# Reshaping a minibinder against an AsnC-type protein

Our target is an HTH AsnC-type domain-containing protein from Pseudomonadota.

Target sequence: MNDLDRTDLKILRELAQDGRLGWRELAERINLTLTPTLRRVRRLEEEGYIQGYAARLDEGRLAGRMIAFVSVTLASQAEDVISRFEEQIALAPEVMSCFLMTGDADYSLRVVVRDLDDYHQFLTRTLTRIPGVAHIKSSFALKSILQRNAPPL

We start from this 68-residue minibinder: RRRRRRLRRRRYRVRYRDYDGEDHEVDVVEYLDLDTGDVYPAPDSEESFLEILERAVEVEIDPIDVDD

Co-folded model of the target and the binder:
């Protein structure tokens, strides 16, 4: 894969801050004219450095202000148990991230709900109904300090 | 036959640490309505799940008696 040059990185930094930035304004900021700017943006999209554009949404106001960090241990490491768990988690809109982990637990989830009653419903209707779930450990975030949307560039 | 709700009994071993730093271990039993997904506390449950969640800084849950 090709290395990114300095101009490519500047494009990525600008678009990471404002994905609705007009192409002429982007071109001005990177010291190019419009056509070479668009060519670089298209290449960055085609090569997958830009995976898409989406609004940043206020999670707390729209989905809920309670964040649970949930560790899950499966009863078995059989591939079908793992695949089914991951498929079911992908369907759960409360789950904002899911990572396969080293260490004692198999998965770490970040779950967003409105309140404890919602979390109780998530546990009983969704998480504990997934075949193979053997152990769940929950703790709640008291405060959200930092949540980044873009990698360091 | 007909007007009977279809309830499934669910049992969990729950371990939690409360705000005083004390550790607890209880069995929680609930009924799940298979048609609606509503959850009802069972009268033989040692504590309710929601009460535990309100008092606990950290909760560990093992499903142990799952029908179907």
């Amino acid at each position: 894969m090709n290395d990114l040059d300095r101009t490519d990185l500047k494009i990525l930094r600008e678009l990471a801050q404002d994905g609705r930035l007009g192409w002429r304004e982007l071109a001005e900021r990177i010291n190019l004219t419009l056509t070479p700017t668009l060519r670089r943006v298209r290449r960055l999209e085609e090569e997958g450095y830009i995976q898409g554009y989406a609004a940043r949404l206020d999670e707390g106001r729209l989905a809920g202000r309670m964040i649970a960090f949930v560790s899950v241990t499966l009863a078995s490491q059989a591939e079908d148990v793992i695949s089914r768990f991951e498929e079911q988690i992908a369907l759960a809109p409360e789950v904002m991230s899911c990572f396969l982990m080293t260490g004692d637990a198999d998965y770490s989830l970040r779950v967003v709900v409105r309140d404890l009653d919602d979390y109780h419903q998530f546990l009983t209707r969704t998480l504990t109904r997934i075949p193979g779930v053997a152990h769940i450990k929950s703790s709640f975030a008291l405060k959200s300090i930092l949540q980044r949307n873009a990698p360091p560039l | 036959r007909r007007r009977r709700r279809r309830l499934r009994r669910r049992r969990y071993r729950v371990r939690y640490r409360d705000y005083d730093g004390e550790d607890h271990e209880v069995d929680v039993v609930e009924y799940l309505d298979l048609d609606t997904g509503d959850v009802y506390p069972a009268p033989d449950s040692e504590e309710s799940f929601l009460e535990i969640l309100e008092r606990a800084v950290e909760v560990e849950i093992d499903p142990i008696d799952v029908d179907d």

All the structures and binding outcomes we discuss are computational estimates, with no measurement behind them.

The binder sits against a helical stretch of the target, from Leu116 to Arg129, and the strand that follows. Its fourth strand pairs with the target's Ile136 and Ser138 through backbone hydrogen bonds. Its helix rests on Leu116, Tyr119 and His120, while its other strands reach from His120 to Arg129. Throughout, residues numbered above 100 are the target's, and the rest are the binder's. Each step modifies the current lead, our best design so far, and is judged against it.

## Around the target's His120

We begin with leucine in place of Glu30, which hydrogen-bonds to the target's His120, and isoleucine in place of Val39, which lies against His120 and Thr124. The pair is predicted to be severely damaging, and no reliable pose emerges. Leucine cannot make that hydrogen bond, a plausible cause, though two things change at once.

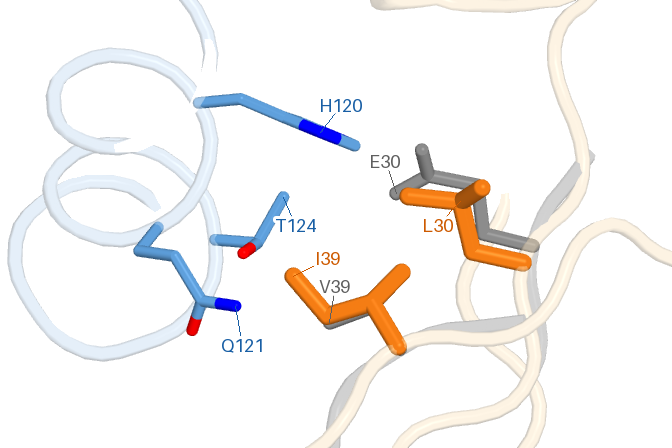
Isoleucine in place of Val39 and leucine in place of Glu30 near His120, Gln121 and Thr124, with old side chains gray, new ones orange and target residues blue. Throughout, dashed lines are the polar contacts of just the one model drawn; some don't hold up in repeat predictions, and the text doesn't count them.

Next come tyrosine in place of Glu30, tyrosine in place of Phe49 and phenylalanine in place of Leu53. All three original residues touch His120, and Leu53 also meets Leu116 and Tyr119. The modelled interface deteriorates sharply, leaving the binder's position uncertain. Three larger side chains may crowd one histidine.

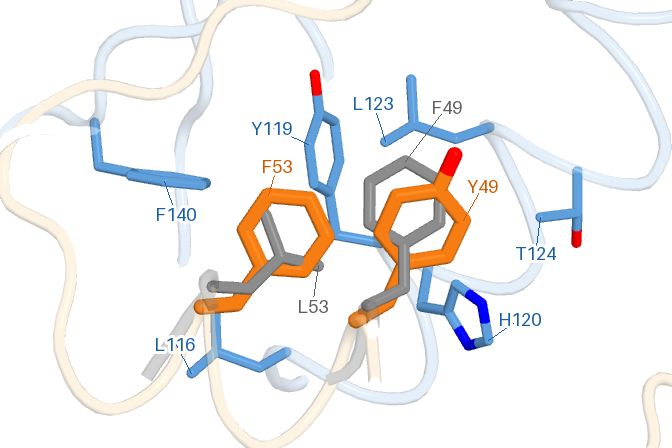
Phenylalanine in place of Leu53 and tyrosine in place of Phe49, with the target's Leu116, Tyr119 and His120.

## The paired strand and its neighbours

Now take tryptophan in place of Glu30, proline in place of Asp38 and asparagine in place of Glu60. Besides the His120 bond, this involves Asp38's salt bridge to Arg125 and Glu60's contact with His135 and Lys137. The variant scores far below the current lead, without a dependable pose. It sheds three acids facing a rather basic surface, and proline may distort its strand.

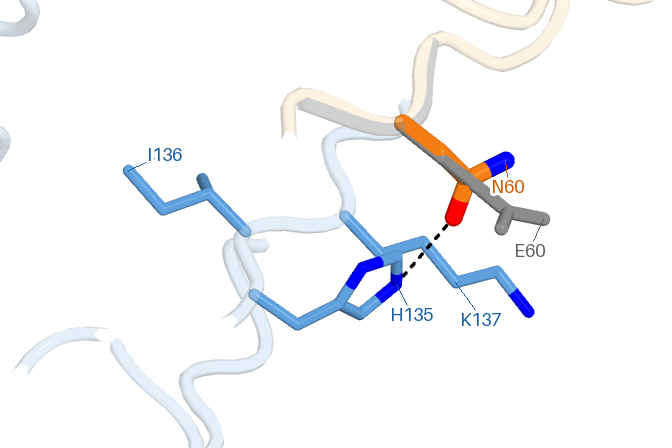
Asparagine in place of Glu60, beside the target's His135, Ile136 and Lys137.

The next step combines tyrosine in place of Glu30 and isoleucine in place of Val39, both by His120, with isoleucine in place of Val59, whose backbone pairs with Ser138. This is predicted to be very damaging, and the placement is unresolved. Every variant so far replaces Glu30, which makes its loss the common suspect.

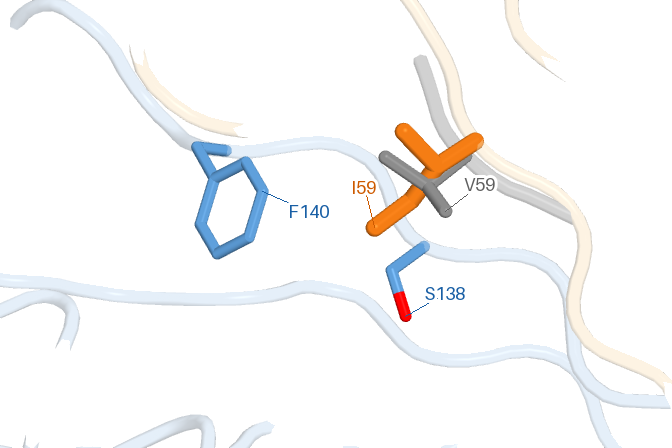
Isoleucine in place of Val59, with the target's Ser138 and Phe140.

We then try isoleucine in place of Leu53, isoleucine in place of Val59 and arginine in place of Ile61. Leu53 sits on the target's helix, the other two pair with its strand, and Ile61 also nestles against Leu123 and Ile136. The design scores far lower, with no convincing pose. Arginine probably suits that hydrophobic spot poorly, since burying a charge is costly.

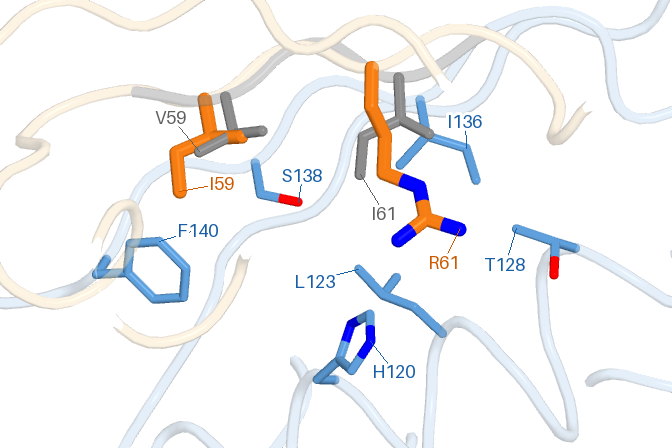
Arginine in place of Ile61 and isoleucine in place of Val59, near the target's Leu123, Ile136 and Ser138.

Consider glutamine in place of Leu32, which leans on Arg129, with isoleucine in place of Val59 and valine in place of Ile61, both in the paired strand. The modelled interface improves, and this becomes the current lead. Both backbone pairings survive, Ile59 adds packing against Ser138, and Leu53 reaches Phe140. Gln32 only grazes the target, and Val61 gives up its predecessor's packing. The strand may seat better with its bulk redistributed, but we cannot credit any single change.

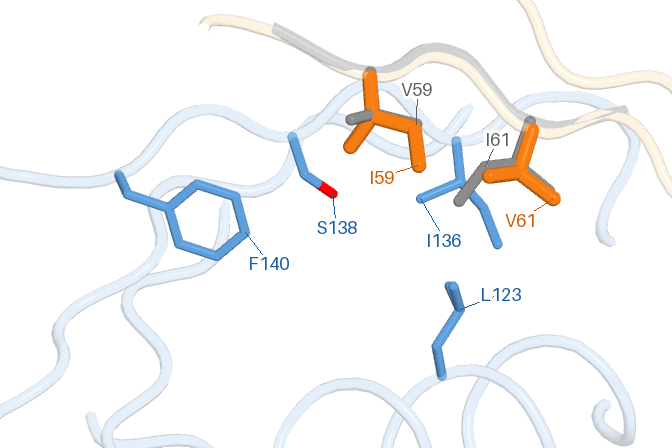
Valine in place of Ile61 and isoleucine in place of Val59, with the target's Leu123, Ile136, Ser138 and Phe140.

What about arginine in place of Tyr12, which rests on Thr128, and lysine in place of Ile59, which lies against Ser138? Together they are predicted to be highly damaging, and the pose becomes unreliable. Both trade a packing side chain for a positive charge, perhaps unwelcome near the target's Arg129 and Lys137.

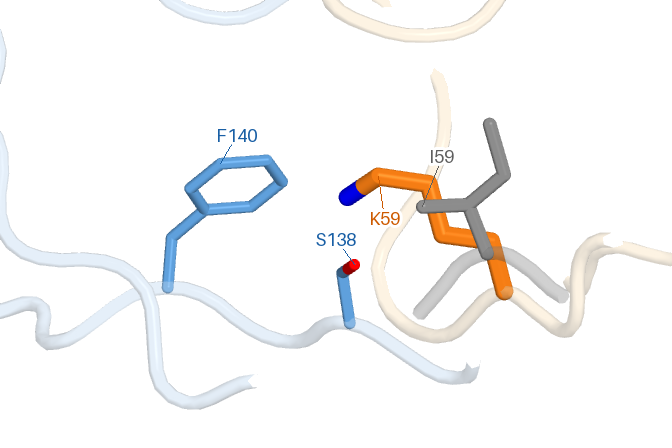
Lysine in place of Ile59 by the target's Ser138 and Phe140, with the variant overlaid on the earlier design's pose.

## Along the target's helix and the loop beyond

Here we put glutamine in place of Arg10, which sits against the like-charged Arg129, and methionine in place of Phe49, now touching His120, Leu123 and Thr124. The result scores above the current lead and replaces it. Gln10 makes no lasting contact, while Met49 keeps His120 and Leu123. Reduced repulsion or methionine's flexibility could be responsible, although the binder's Arg8 now approaches Arg129.

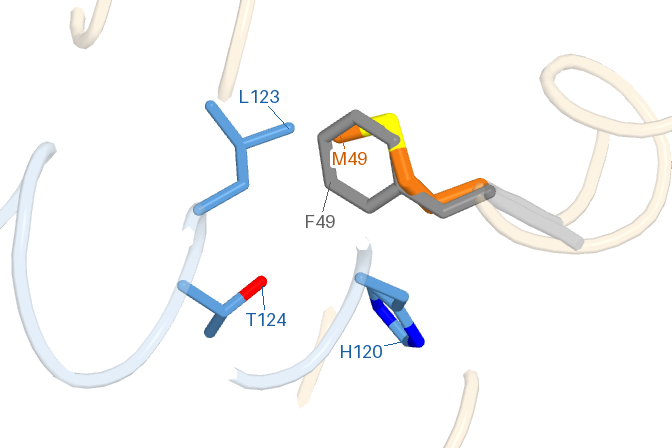
Methionine in place of Phe49, with the target's His120, Leu123 and Thr124.

We follow with methionine in place of Gly37, lysine in place of Glu54 and serine in place of Val61. Gly37 and Val61 make backbone bonds to Arg125 and Ile136 respectively, and Glu54 touches Leu116. The modelled interface deteriorates badly. Those contacts persist, and Met37 even packs against Arg125, but Met49 loses Leu123, Ile59 its packing on Ser138, and Glu60 a hydrogen bond to His135. Serine, polar and less suited to strands, may loosen this edge.

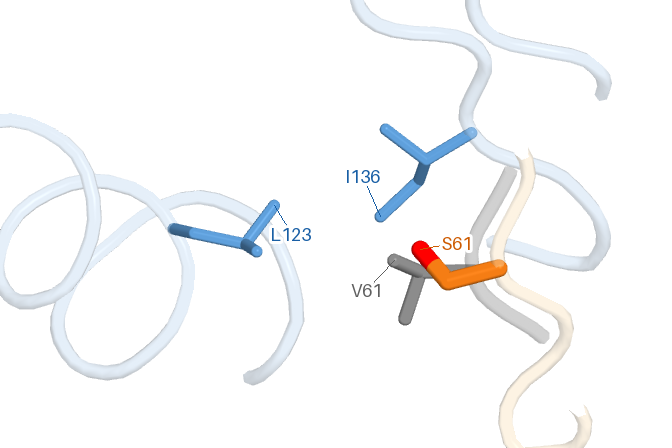
Serine in place of Val61, near the target's Leu123 and Ile136.

Now a single change: glutamine in place of Asp68, the binder's terminal residue, which has no consistent contact. It is predicted to be tolerated, scoring about level, and we keep the current lead. Gln68 finds no stable partner either, which probably explains the indifference.

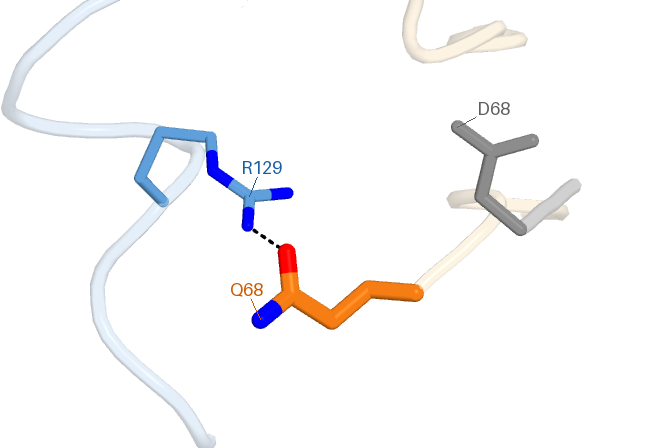
Glutamine in place of Asp68 with the target's Arg129, the old binder overlaid on the new pose.

Back at His120, we try lysine in place of its hydrogen-bond partner Glu30, and phenylalanine in place of Leu53, which touches Tyr119, His120 and Phe140. This scores far below the current lead, and no trustworthy pose is found. Losing the acid again may be enough, though a ring could also overfill the leucine's space.

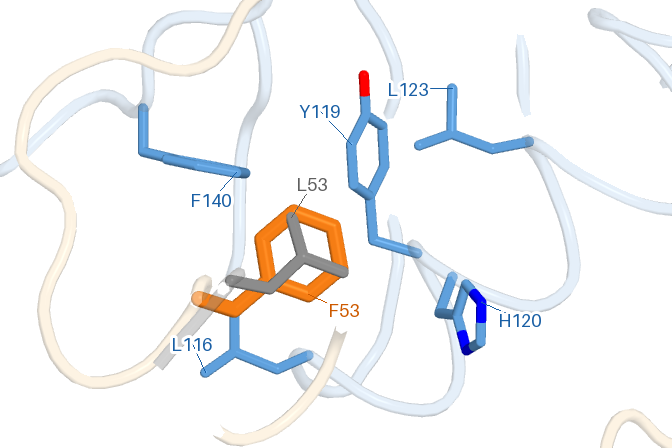
Phenylalanine in place of Leu53, among the target's Leu116, Tyr119, His120, Leu123 and Phe140.

Next are leucine in place of Arg8, which lies against Arg129; leucine in place of Gln32, which brushes Arg125 and Arg129; and isoleucine in place of Val39, on His120. The combination is predicted to be advantageous, and we carry it forward. Leu8 hardly meets Arg129, the restored Leu32 rests on both arginines, and Ile39 spans His120, Gln121 and Thr124. Less repulsion and broader packing are likely reasons. Ile39's presence here also strengthens the suspicion that losing Glu30 spoiled its earlier appearances.

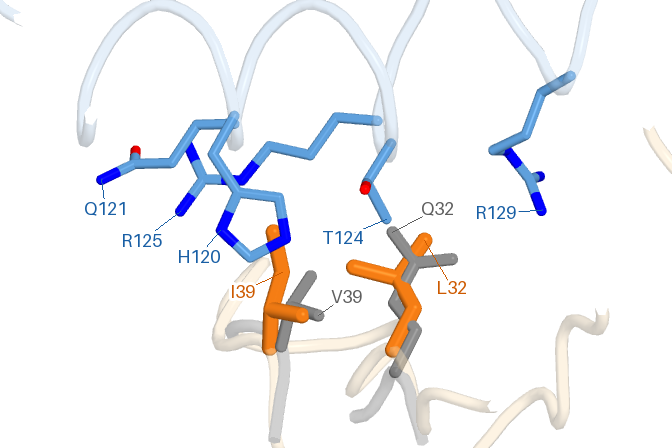
Isoleucine in place of Val39 and leucine in place of Gln32, along the target's His120, Gln121, Thr124, Arg125 and Arg129.

On this background we revisit glutamine in place of Asp68, which still has no regular partner. The modelled interface improves, giving us a new current lead. Gln68 hydrogen-bonds to the backbone of Thr128, Gly132 and Val133, and lies against Arg129, Ile130 and Pro131. Val66 and Asp67 engage Arg129 and Pro63 reaches Val133, although Tyr12 loses a hydrogen bond to Thr128. Glutamine's amide can donate hydrogen bonds that aspartate cannot, and the previous step's changes may let the tail settle where that matters.

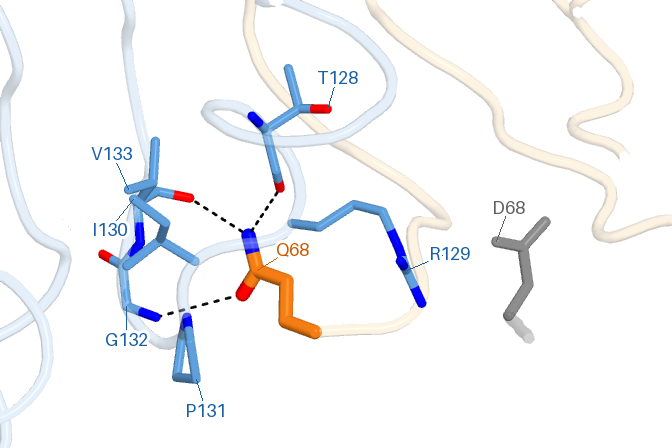
Glutamine in place of Asp68 by the target's Thr128 through Val133, the old binder overlaid on the new pose.

Then come glutamate in place of Leu32, aspartate in place of Thr36 and tyrosine in place of Met49. Leu32 covers Arg125 and Arg129, Thr36 skims Arg125, and Met49 contacts His120 and Leu123. The set is predicted to be strongly damaging, with no settled pose. Acids near arginines do not guarantee a gain: they may repel the binder's own acids, or tyrosine's hydroxyl may fit poorly near Leu123.

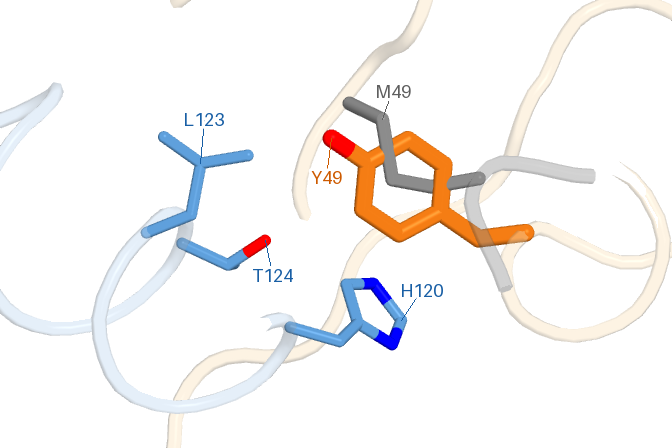
Tyrosine in place of Met49 by the target's His120, Leu123 and Thr124, with the variant overlaid on the earlier design's pose.

## Thr128 and the target's strand

We turn to arginine in place of Tyr12, valine in place of Glu54 and leucine in place of Glu58. The originals touch Thr128, Leu116 and Lys137 respectively, Glu58 through a salt bridge. The design scores far lower and cannot be placed with confidence. Leucine cannot form that bridge, and Arg12 again puts positive charge near the target's arginines, so either could contribute.

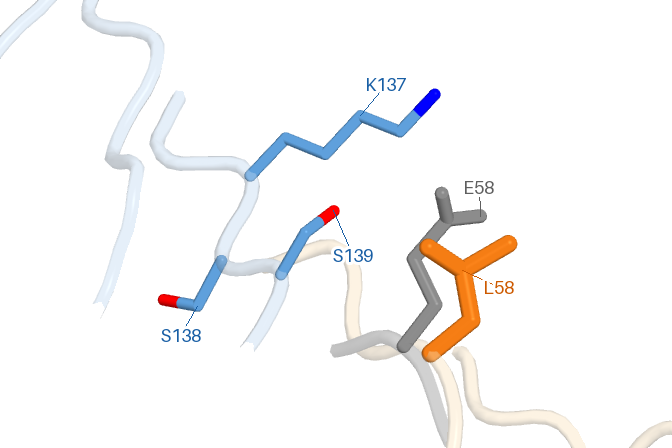
Leucine in place of Glu58, beside the target's Lys137, Ser138 and Ser139.

Take methionine in place of Gln10, which grazes Thr124 and Arg129; histidine in place of Tyr12, on Thr128; and valine in place of Ile59, on Ser138. The modelled interface deteriorates, so the current lead stands. Met10 gains Thr124, Leu8 meets Arg129 and His12 keeps Thr128, but Val59 retains only its backbone pairing. Val66 and Asp67 lose contacts with Arg129, and Asp62 its packing on His135. Those losses apparently outweigh the gains.

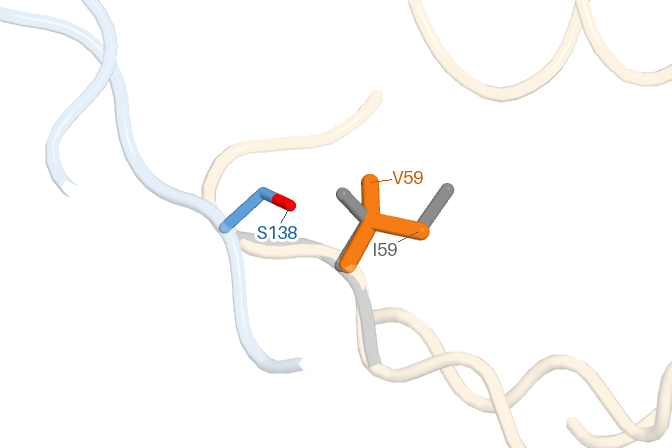
Valine in place of Ile59, with the target's Ser138.

## The whole interface

The best design overall is the one that gains Gln68 after Leu8, Leu32 and Ile39: RRRRRRLLRQRYRVRYRDYDGEDHEVDVVEYLDLDTGDIYPAPDSEESMLEILERAVEIEVDPIDVDQ

It also carries Gln10, Met49, Ile59 and Val61, and it scores far above the start, with a confidently predicted interface.

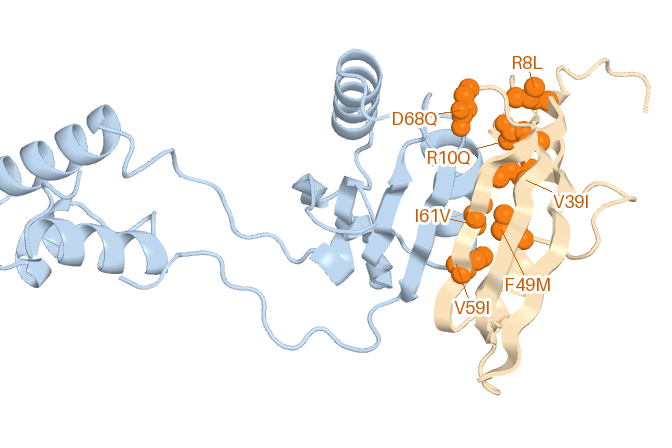
The final complex, target pale blue and binder pale orange, with side chains that differ from the start as orange spheres.

So what does this target want? The predictions favor a strand paired with its Ile136 and Ser138, carrying branched hydrophobic residues at binder positions 59 and 61, with acids at 58, 60 and 62 facing Lys137 and His135. Around His120, they favor Glu30 as a hydrogen-bond partner, surrounded by Ile39, Met49 and Leu53. Further along, they favor Tyr12 on Thr128, Leu32 against the arginines, uncharged residues at 8 and 10, and a terminal glutamine able to reach the target's loop backbone.

They disfavor replacing Glu30, adding positive charge at 12 or 59, putting arginine or serine at 61, and using tyrosine at 49 or phenylalanine at 53. Those cautions all come from combined changes, so treat them as inferences. The only change tested alone, glutamine in place of Asp68, shows that a residue's predicted value can depend on the rest of the binder.